The target was the iron-sulfur cluster assembly protein CyaY from Alteromonadales.

Target sequence: MALDHSQYHQLADAVLDHITATIDDADLDLDYEQAGNVLELECADDSQIIINKQEAMNQIWVATKFGGFHFSYEEGEWKDDRSGVELYGFLAEAITKQGGEVIRF

Starting nanobody, numbered sequentially along the chain: QWQLVESGGGLVQAGGSLRLSCTASGFTSGPLQTAWYRQTAGNEREWVAFIDEDDRTAYAKSVKGRFTISRDNAKNTVYLQMNSLKPEDTAVYYCATAGLDSSQLFRQHWGQGTPVTVSS

A model of the two together, with the target as the first chain:
Amino acid sequence: MALDHSQYHQLADAVLDHITATIDDADLDLDYEQAGNVLELECADDSQIIINKQEAMNQIWVATKFGGFHFSYEEGEWKDDRSGVELYGFLAEAITKQGGEVIRF
Amino acid sequence: QWQLVESGGGLVQAGGSLRLSCTASGFTSGPLQTAWYRQTAGNEREWVAFIDEDDRTAYAKSVKGRFTISRDNAKNTVYLQMNSLKPEDTAVYYCATAGLDSSQLFRQHWGQGTPVTVSS
Repeated sequence: MALDHSQYHQLADAVLDHITATIDDADLDLDYEQAGNVLELECADDSQIIINKQEAMNQIWVATKFGGFHFSYEEGEWKDDRSGVELYGFLAEAITKQGGEVIRF
Repeated sequence: QWQLVESGGGLVQAGGSLRLSCTASGFTSGPLQTAWYRQTAGNEREWVAFIDEDDRTAYAKSVKGRFTISRDNAKNTVYLQMNSLKPEDTAVYYCATAGLDSSQLFRQHWGQGTPVTVSS
């Protein structure tokens, strides 16, 4: 299913909003800053996870210590285009491996 | 010490071209994911282009077809080729690269910026 421009932003913004709302509700040593299409997570050791809306590709790109992942919206989920891993499960795992905090999205 | 250095900015006539460079030094691995941003006075930083470790690219709508991002891993350098420049491309251009420093800390690092002026 091809997303149009408006559908992409609705879905991608919902992801970023869910991530930040979940972090806000959790009492974790995990902070964030958002500027436009970029959401930067700050782990306790000052390492980062960088989440970027890539509108031209209809994807969400995530940069971690473990590499870059490119999530496309498929049948109600965001899945990496190489591994097929689901975005929220991946992000929770990356936050734990990189920053030690346990979070569920 | 981890350092990003932008170069290649300057004054150019509308319709002209410039190539910006972003070179990493003191870095134990090449840039993994690099983006170019630009900023005019009084405005928020605007994303321009992106390249990841697998050479996948993306561009802002305003520059697509005119700008090309590329990478030379042997030189730890990312380039932004800017063609068909317009006065509205006038800005300070910044590169930002996410990668591992010598302490194995993953962070996004910013250059200090290179000014580009496009005269009509």

Every structure described here, and every gain, loss or tie in binding, was computed rather than measured.

The first mutant modeled was p.Leu100Thr + p.Arg107Ala, and it appeared to impair binding severely relative to the starting design, the initial reference. In the binder's CDR3, Leu100 had rested against target Lys65, while Arg107 had formed a salt bridge with target Glu42, hydrogen-bonded to the Asp46 backbone and lain along Asp46 and Gln48. The mutant could not be placed reliably on the target. Alanine lacks the charge and reach to serve this acidic patch, a plausible cause, although the edits were not separated.

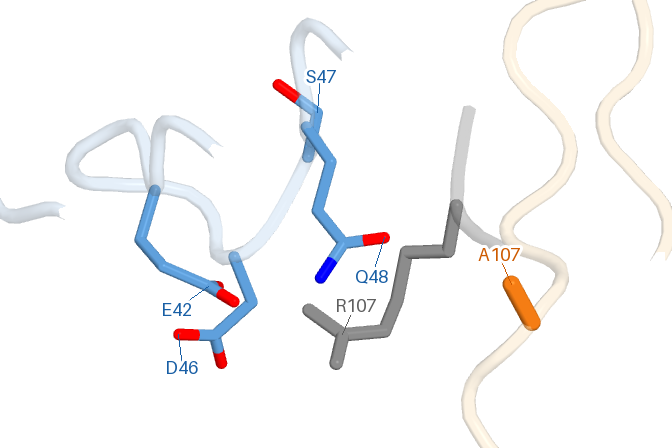
Binder p.Arg107Ala is laid onto the reference pose, with the old side chain gray, the new one orange, and target Glu42, Asp46, Ser47 and Gln48 blue. Each close-up shows one of several predicted models, with close polar atoms joined by dashes; some don't hold up in repeat predictions, and the text doesn't count them.

The predicted affinity conferred by p.Asp52Ser + p.Gln108Leu roughly equaled that of the reference, which was retained. In CDR2, serine gave up the aspartate's hydrogen bond to target His70. In CDR3, leucine lost the glutamine's hydrogen bond to target Glu40 but preserved the backbone bond to target Gln48 and the packing against target Ile50, which binder Phe106 now also reached. The lost bonds were perhaps worth little, or were offset by nonpolar contact.

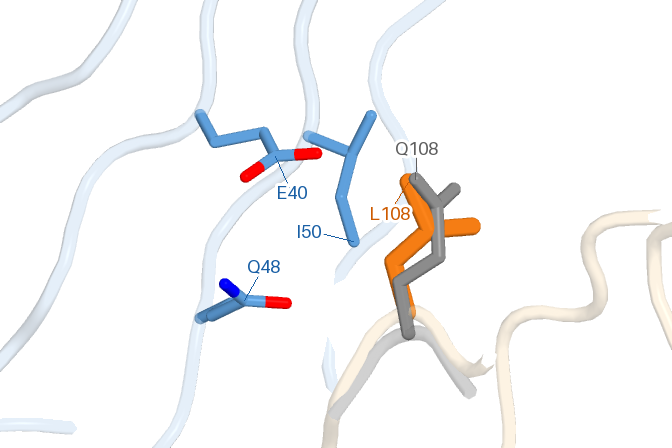
Binder p.Gln108Leu is shown with target Glu40, Gln48 and Ile50.

With p.Glu53Thr + p.Arg56Gln, the binder was predicted to grip the target less well. Both edits lay in CDR2, where threonine lost the glutamate's hydrogen bond to the backbone of target Gly68. Glutamine still bonded to target His70 but, being neutral, could not replace the arginine's salt bridge with target Asp81. New contacts from binder Tyr37 to target Val38 and binder Gln104 to target Lys65 evidently did not compensate.

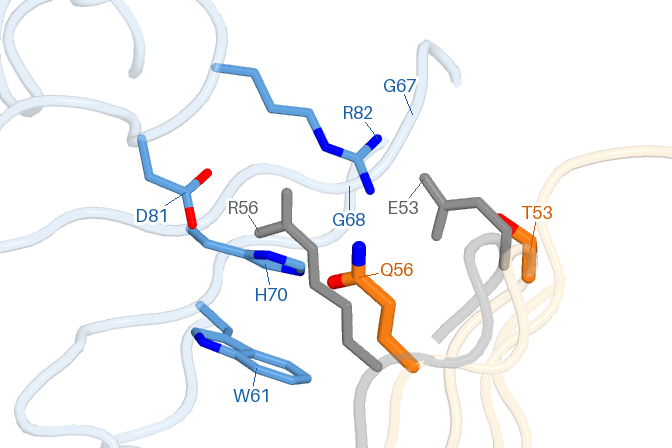
Binder p.Glu53Thr + p.Arg56Gln is shown with target Gly68, His70, Asp81 and Arg82.

Modeling of p.Phe106Tyr + p.Arg107Tyr suggested greatly weakened binding. Binder Phe106 had paired its backbone with that of target Gln48 and nestled against target Ala63, Thr64 and Lys65. No dependable pose emerged for the mutant. Either a hydroxyl forced into that niche or the loss of positive charge beside target Glu42 could have been responsible.

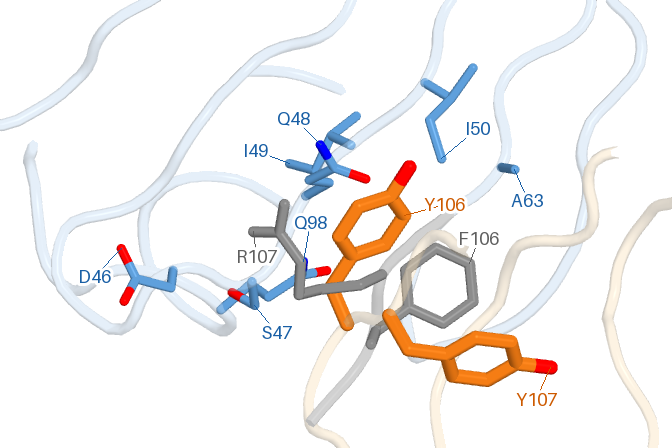
Binder p.Phe106Tyr + p.Arg107Tyr is laid onto the reference pose near target Asp46, Gln48, Ile50 and Ala63.

The computed affinity of p.Gln33Leu + p.Arg56Ser trailed that of the reference. In CDR1, leucine touched target Ala63 just as glutamine had. Binder Ser56, however, made no lasting contact where arginine had engaged target His70, Asp81 and Arg82. Both mutants lacking Arg56 had thus fallen behind, which suggested a need for its long, charged side chain, though neither isolated it.

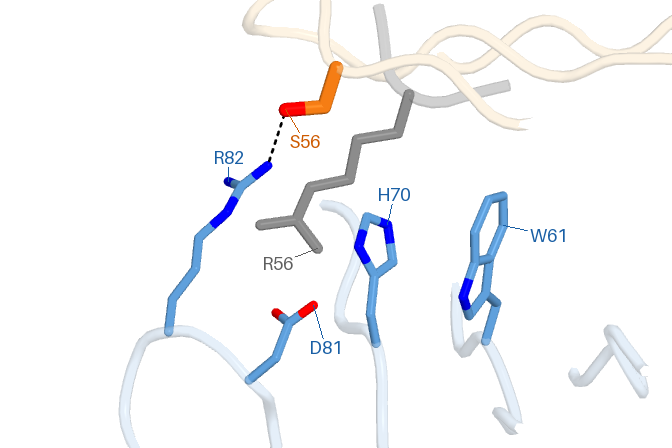
Binder p.Arg56Ser is shown with target Trp61, His70, Asp81 and Arg82.

The next edit modeled was p.Arg107His, and it appeared to enhance binding. Histidine surrendered the salt bridge with target Glu42 but kept the bond to the Asp46 backbone and the contact with Gln48. Elsewhere, the binder's framework Trp47 gained packing against target Ala56, Met57 and Trp61, while binder Glu53 and Arg56 lost their hydrogen bonds to target Gly68 and His70. The benefit may have come from this resettling of the interface. The mutant became the reference.

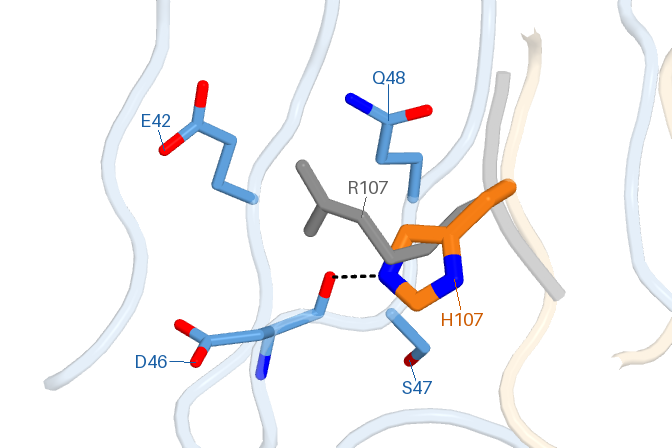
Binder p.Arg107His is shown with target Glu42, Asp46, Ser47 and Gln48.

With p.Asp52Ser alone, the binder was expected to hold the target more weakly. The aspartate had only grazed target Arg82, and the serine only grazed target His70, so local contacts explained little. Although the CDR2 hydrogen bonds to target Gly68 and His70 returned, binder Trp47 came away from target Met57 and Trp61, and binder Phe50 from target His70. That lost packing was a possible cause.

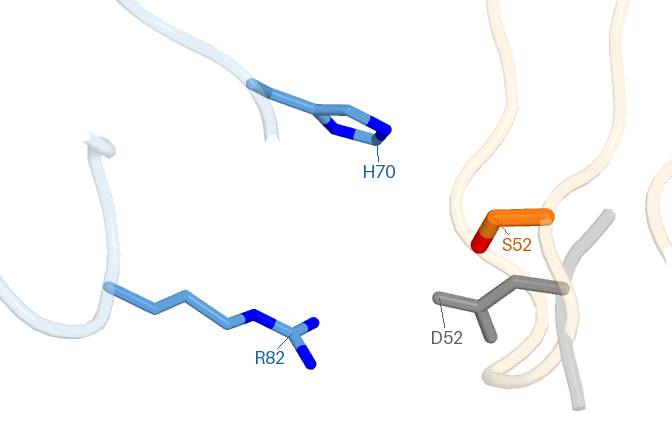
Binder p.Asp52Ser is shown with target His70 and Arg82.

The predicted affinity conferred by p.Leu32Ile + p.Asp52Ser fell far below that of the reference. Binder Ser52 skimmed target Trp61 and His70, and the same aromatic packing disappeared as with the serine alone. The larger drop implied an added cost from isoleucine in this background. The contacts did not explain it, since neither side chain at CDR1 position 32 steadily met the target.

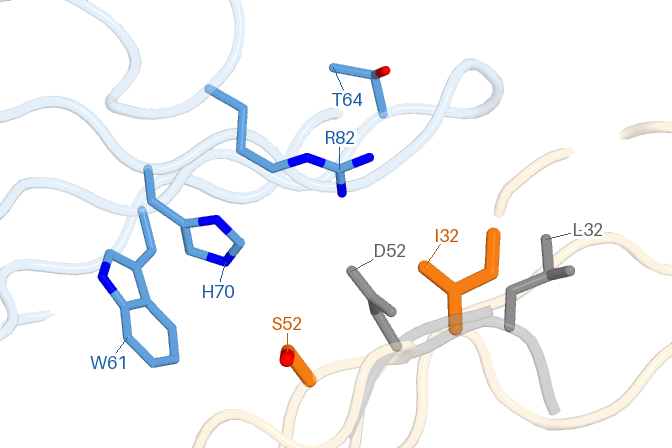
Binder p.Leu32Ile + p.Asp52Ser is shown with target Trp61, Thr64, His70 and Arg82.

With p.Phe50Ile + p.Asp52Ser + p.His107Arg, the binder was predicted to grip the target better. The pose shifted, and the restored Arg107 again paired with target Glu42. Binder Phe50 had spanned target Trp61 and His70, whereas the smaller isoleucine leaned on Trp61 alone, joined there by binder Ser52 and Arg56. Binder Glu53 regained target Gly68 and binder Ala58 reached target Gln54, while binder Gln33 and Trp47 lost some packing. Less bulk may have let CDR2 close around the target's tryptophan, but no single edit could be credited. All three passed into the new reference.

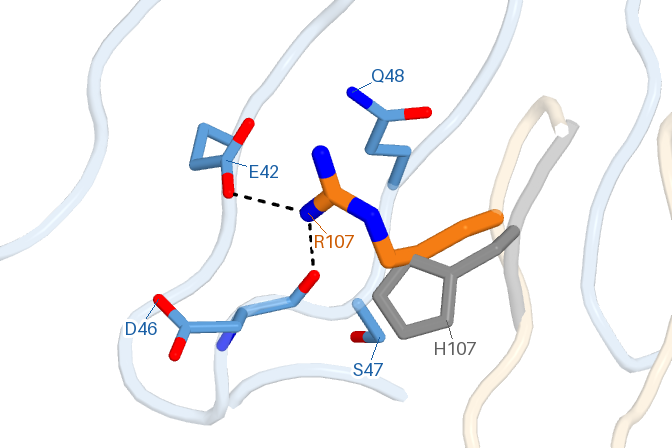
Binder p.His107Arg is shown with target Glu42, Asp46, Ser47 and Gln48.

When p.Gln108Asn was modeled, it appeared to leave binding essentially unaffected, and the reference stood. The shorter amide maintained the contacts with target Gln48 and Ile50 and added a hydrogen bond to target Glu40, while binder Leu105 slipped off target Asp45. As with the earlier leucine, bonding to Glu40 seemed to matter little, perhaps because water can satisfy the same groups.

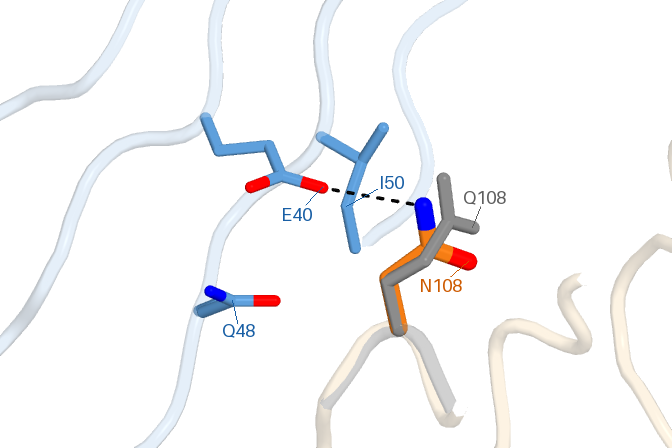
Binder p.Gln108Asn is shown with target Glu40, Gln48 and Ile50.

The computed affinity conferred by p.Leu32Ile + p.Leu100Thr exceeded that of the reference. Binder Ile32 settled against target Ala63 and Gly67, where leucine had made no stable contact, while binder Thr100 retained only a glancing touch on target Lys65. Binder Gln33 and Phe106 also gained packing, on target Ala63 and Gln48 respectively. Each edit had earlier belonged to a much poorer mutant, so their value probably depended on the surrounding residues and pose. This mutant became the reference.

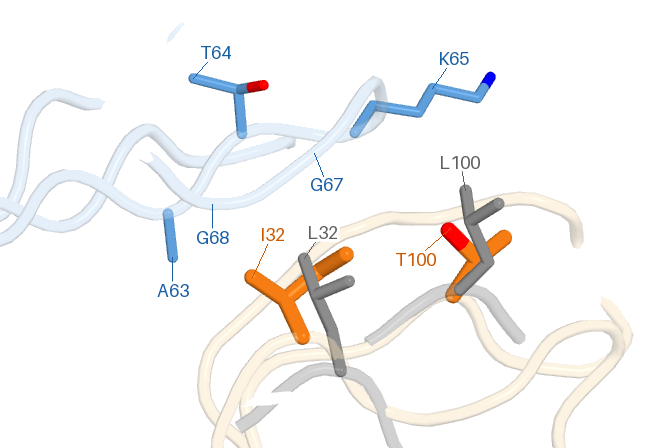
Binder p.Leu32Ile + p.Leu100Thr is shown with target Ala63, Lys65 and Gly67.

With p.Ile50His, the binder was expected to hold the target far less well. The isoleucine had lain against target Trp61, and the mutant yielded no trustworthy pose. A polar, flat imidazole was presumably a poor substitute for a compact hydrocarbon beside that indole ring.

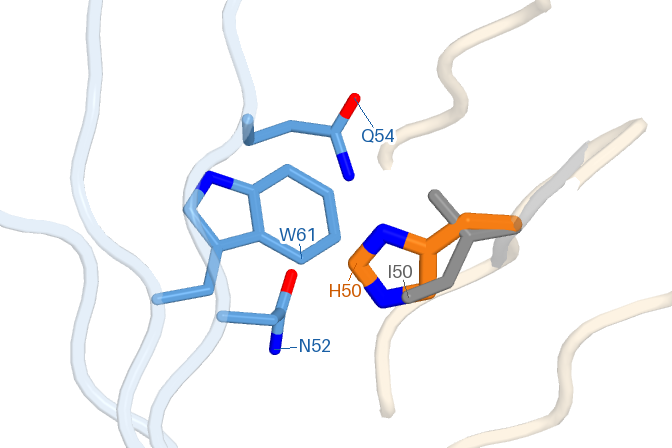
Binder p.Ile50His is laid onto the reference pose near target Asn52, Gln54 and Trp61.

Modeling of p.Ile50Phe + p.Ser103Gly pointed to a large loss of binding. Phenylalanine contacted target Gln54 as well as Trp61, but binder Arg56 lost its place on that tryptophan, suggesting crowding in this pose. Binder position 103 had no steady contact before or after, though glycine could have loosened CDR3, so the cause remained uncertain.

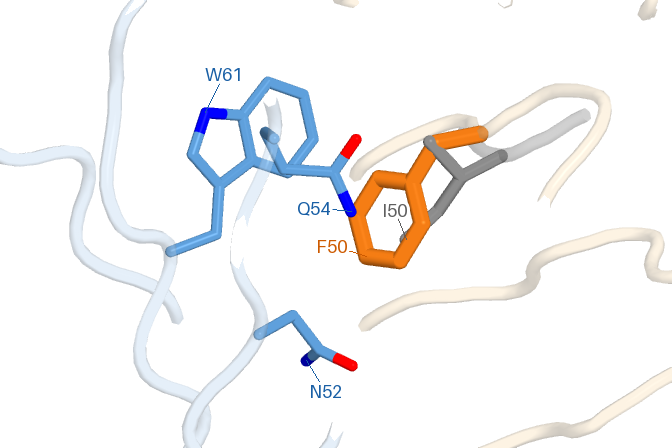
Binder p.Ile50Phe is shown with target Asn52, Gln54 and Trp61.

The predicted affinity of p.Ser52Tyr + p.Thr57Asp + p.Phe106Tyr lagged far behind that of the reference. Binder Tyr52 stayed on target Trp61, and binder position 57 traded a faint contact with target Met57 for one with Trp61. Binder Tyr106 kept the backbone bond to target Gln48 but no longer packed against it, and binder Ile32 left target Ala63 and Gly67. The added bulk may have unseated these contacts, outweighing gains by binder Pro31 and Gln108.

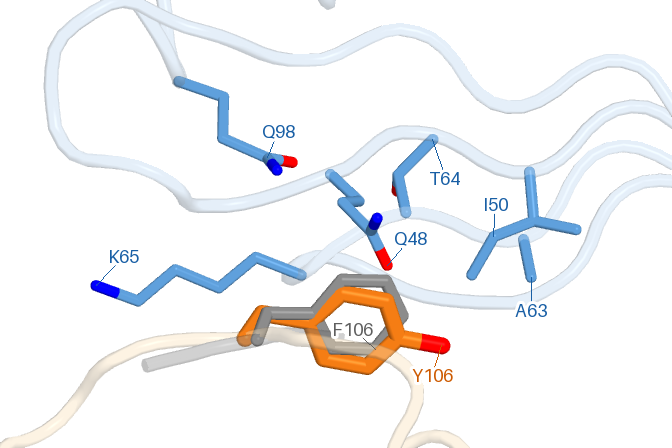
Binder p.Phe106Tyr is shown with target Gln48, Ala63, Thr64 and Lys65.

With p.Ser52Leu + p.Gln104Gly + p.Leu105Asn, the binder's modeled grip was much weaker. Its Leu52 reached target His70 as well as Trp61, its Gly104 backbone bonded to target Lys65, and its Arg107 added a salt bridge with target Asp46. However, binder Asn105 merely brushed target Asp45 and Ser47, where leucine had covered Asp46 and Ser47, and binder Ile32, Arg56 and Phe106 each lost packing. The new polar contacts apparently could not replace a close fit.

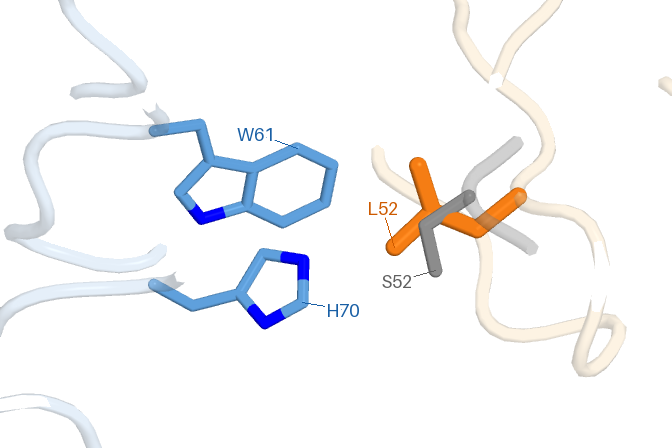
Binder p.Ser52Leu is shown with target Trp61 and His70.

The mutant modeled next was p.Asp54Asn + p.Ala98Tyr, and it appeared to impair binding sharply. In CDR2, asparagine reduced the salt bridge with target Arg82 to a hydrogen bond. In CDR3, tyrosine pressed against target Ile50 and Ala63, which alanine had scarcely reached. Binder Gln33 gained a bond to target Asn52, but binder Gln108 lost its packing on target Ile50. Lost charge, crowding or both could have explained the drop.

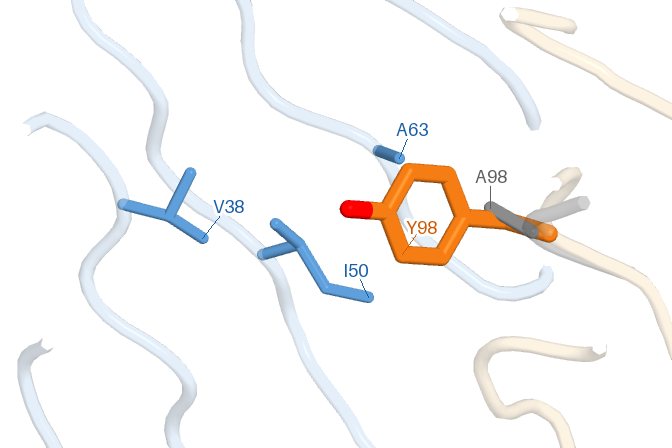
Binder p.Ala98Tyr is shown with target Val38, Ile50 and Ala63.

The best design overall carried p.Leu32Ile + p.Phe50Ile + p.Asp52Ser + p.Leu100Thr and was predicted to bind far better than the start, with a confidently modeled interface.

Final sequence: QWQLVESGGGLVQAGGSLRLSCTASGFTSGPIQTAWYRQTAGNEREWVAIISEDDRTAYAKSVKGRFTISRDNAKNTVYLQMNSLKPEDTAVYYCATAGTDSSQLFRQHWGQGTPVTVSS

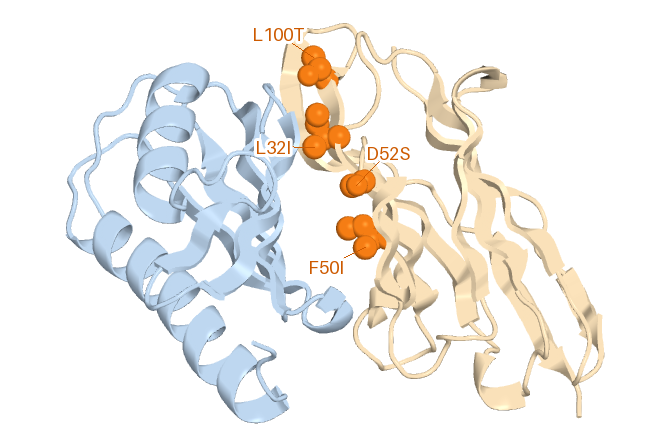
The whole final complex is shown with the target pale blue, the binder pale orange and the side chains that differ from the start as orange spheres.

The predictions favored a binder whose CDR3 bonded to target Gln48 through the backbone at positions 106 and 108. Around these sat a nonpolar Leu105 on target Asp46 and Ser47, Phe106 against target Ala63 to Lys65, and Arg107 facing target Glu42. Histidine also served at 107, outperforming arginine in the starting background, and position 108 tolerated glutamine, asparagine or leucine.

In CDR2, the predictions favored aliphatic Ile50 together with small Ser52 against target Trp61, Glu53 bonding to the backbone of target Gly68, and complementary charges, with Asp54 opposite target Arg82 and Arg56 opposite target Asp81. In that setting, CDR1 Ile32 added packing on target Ala63 and Gly67.

The clearest thing to avoid was histidine at binder position 50. On the evidence of combined edits, the predictions also disfavored returning phenylalanine there, enlarging binder positions 52 or 98, neutralizing 54 or 56, making 105 polar, placing tyrosine at 106, and placing alanine or tyrosine at 107.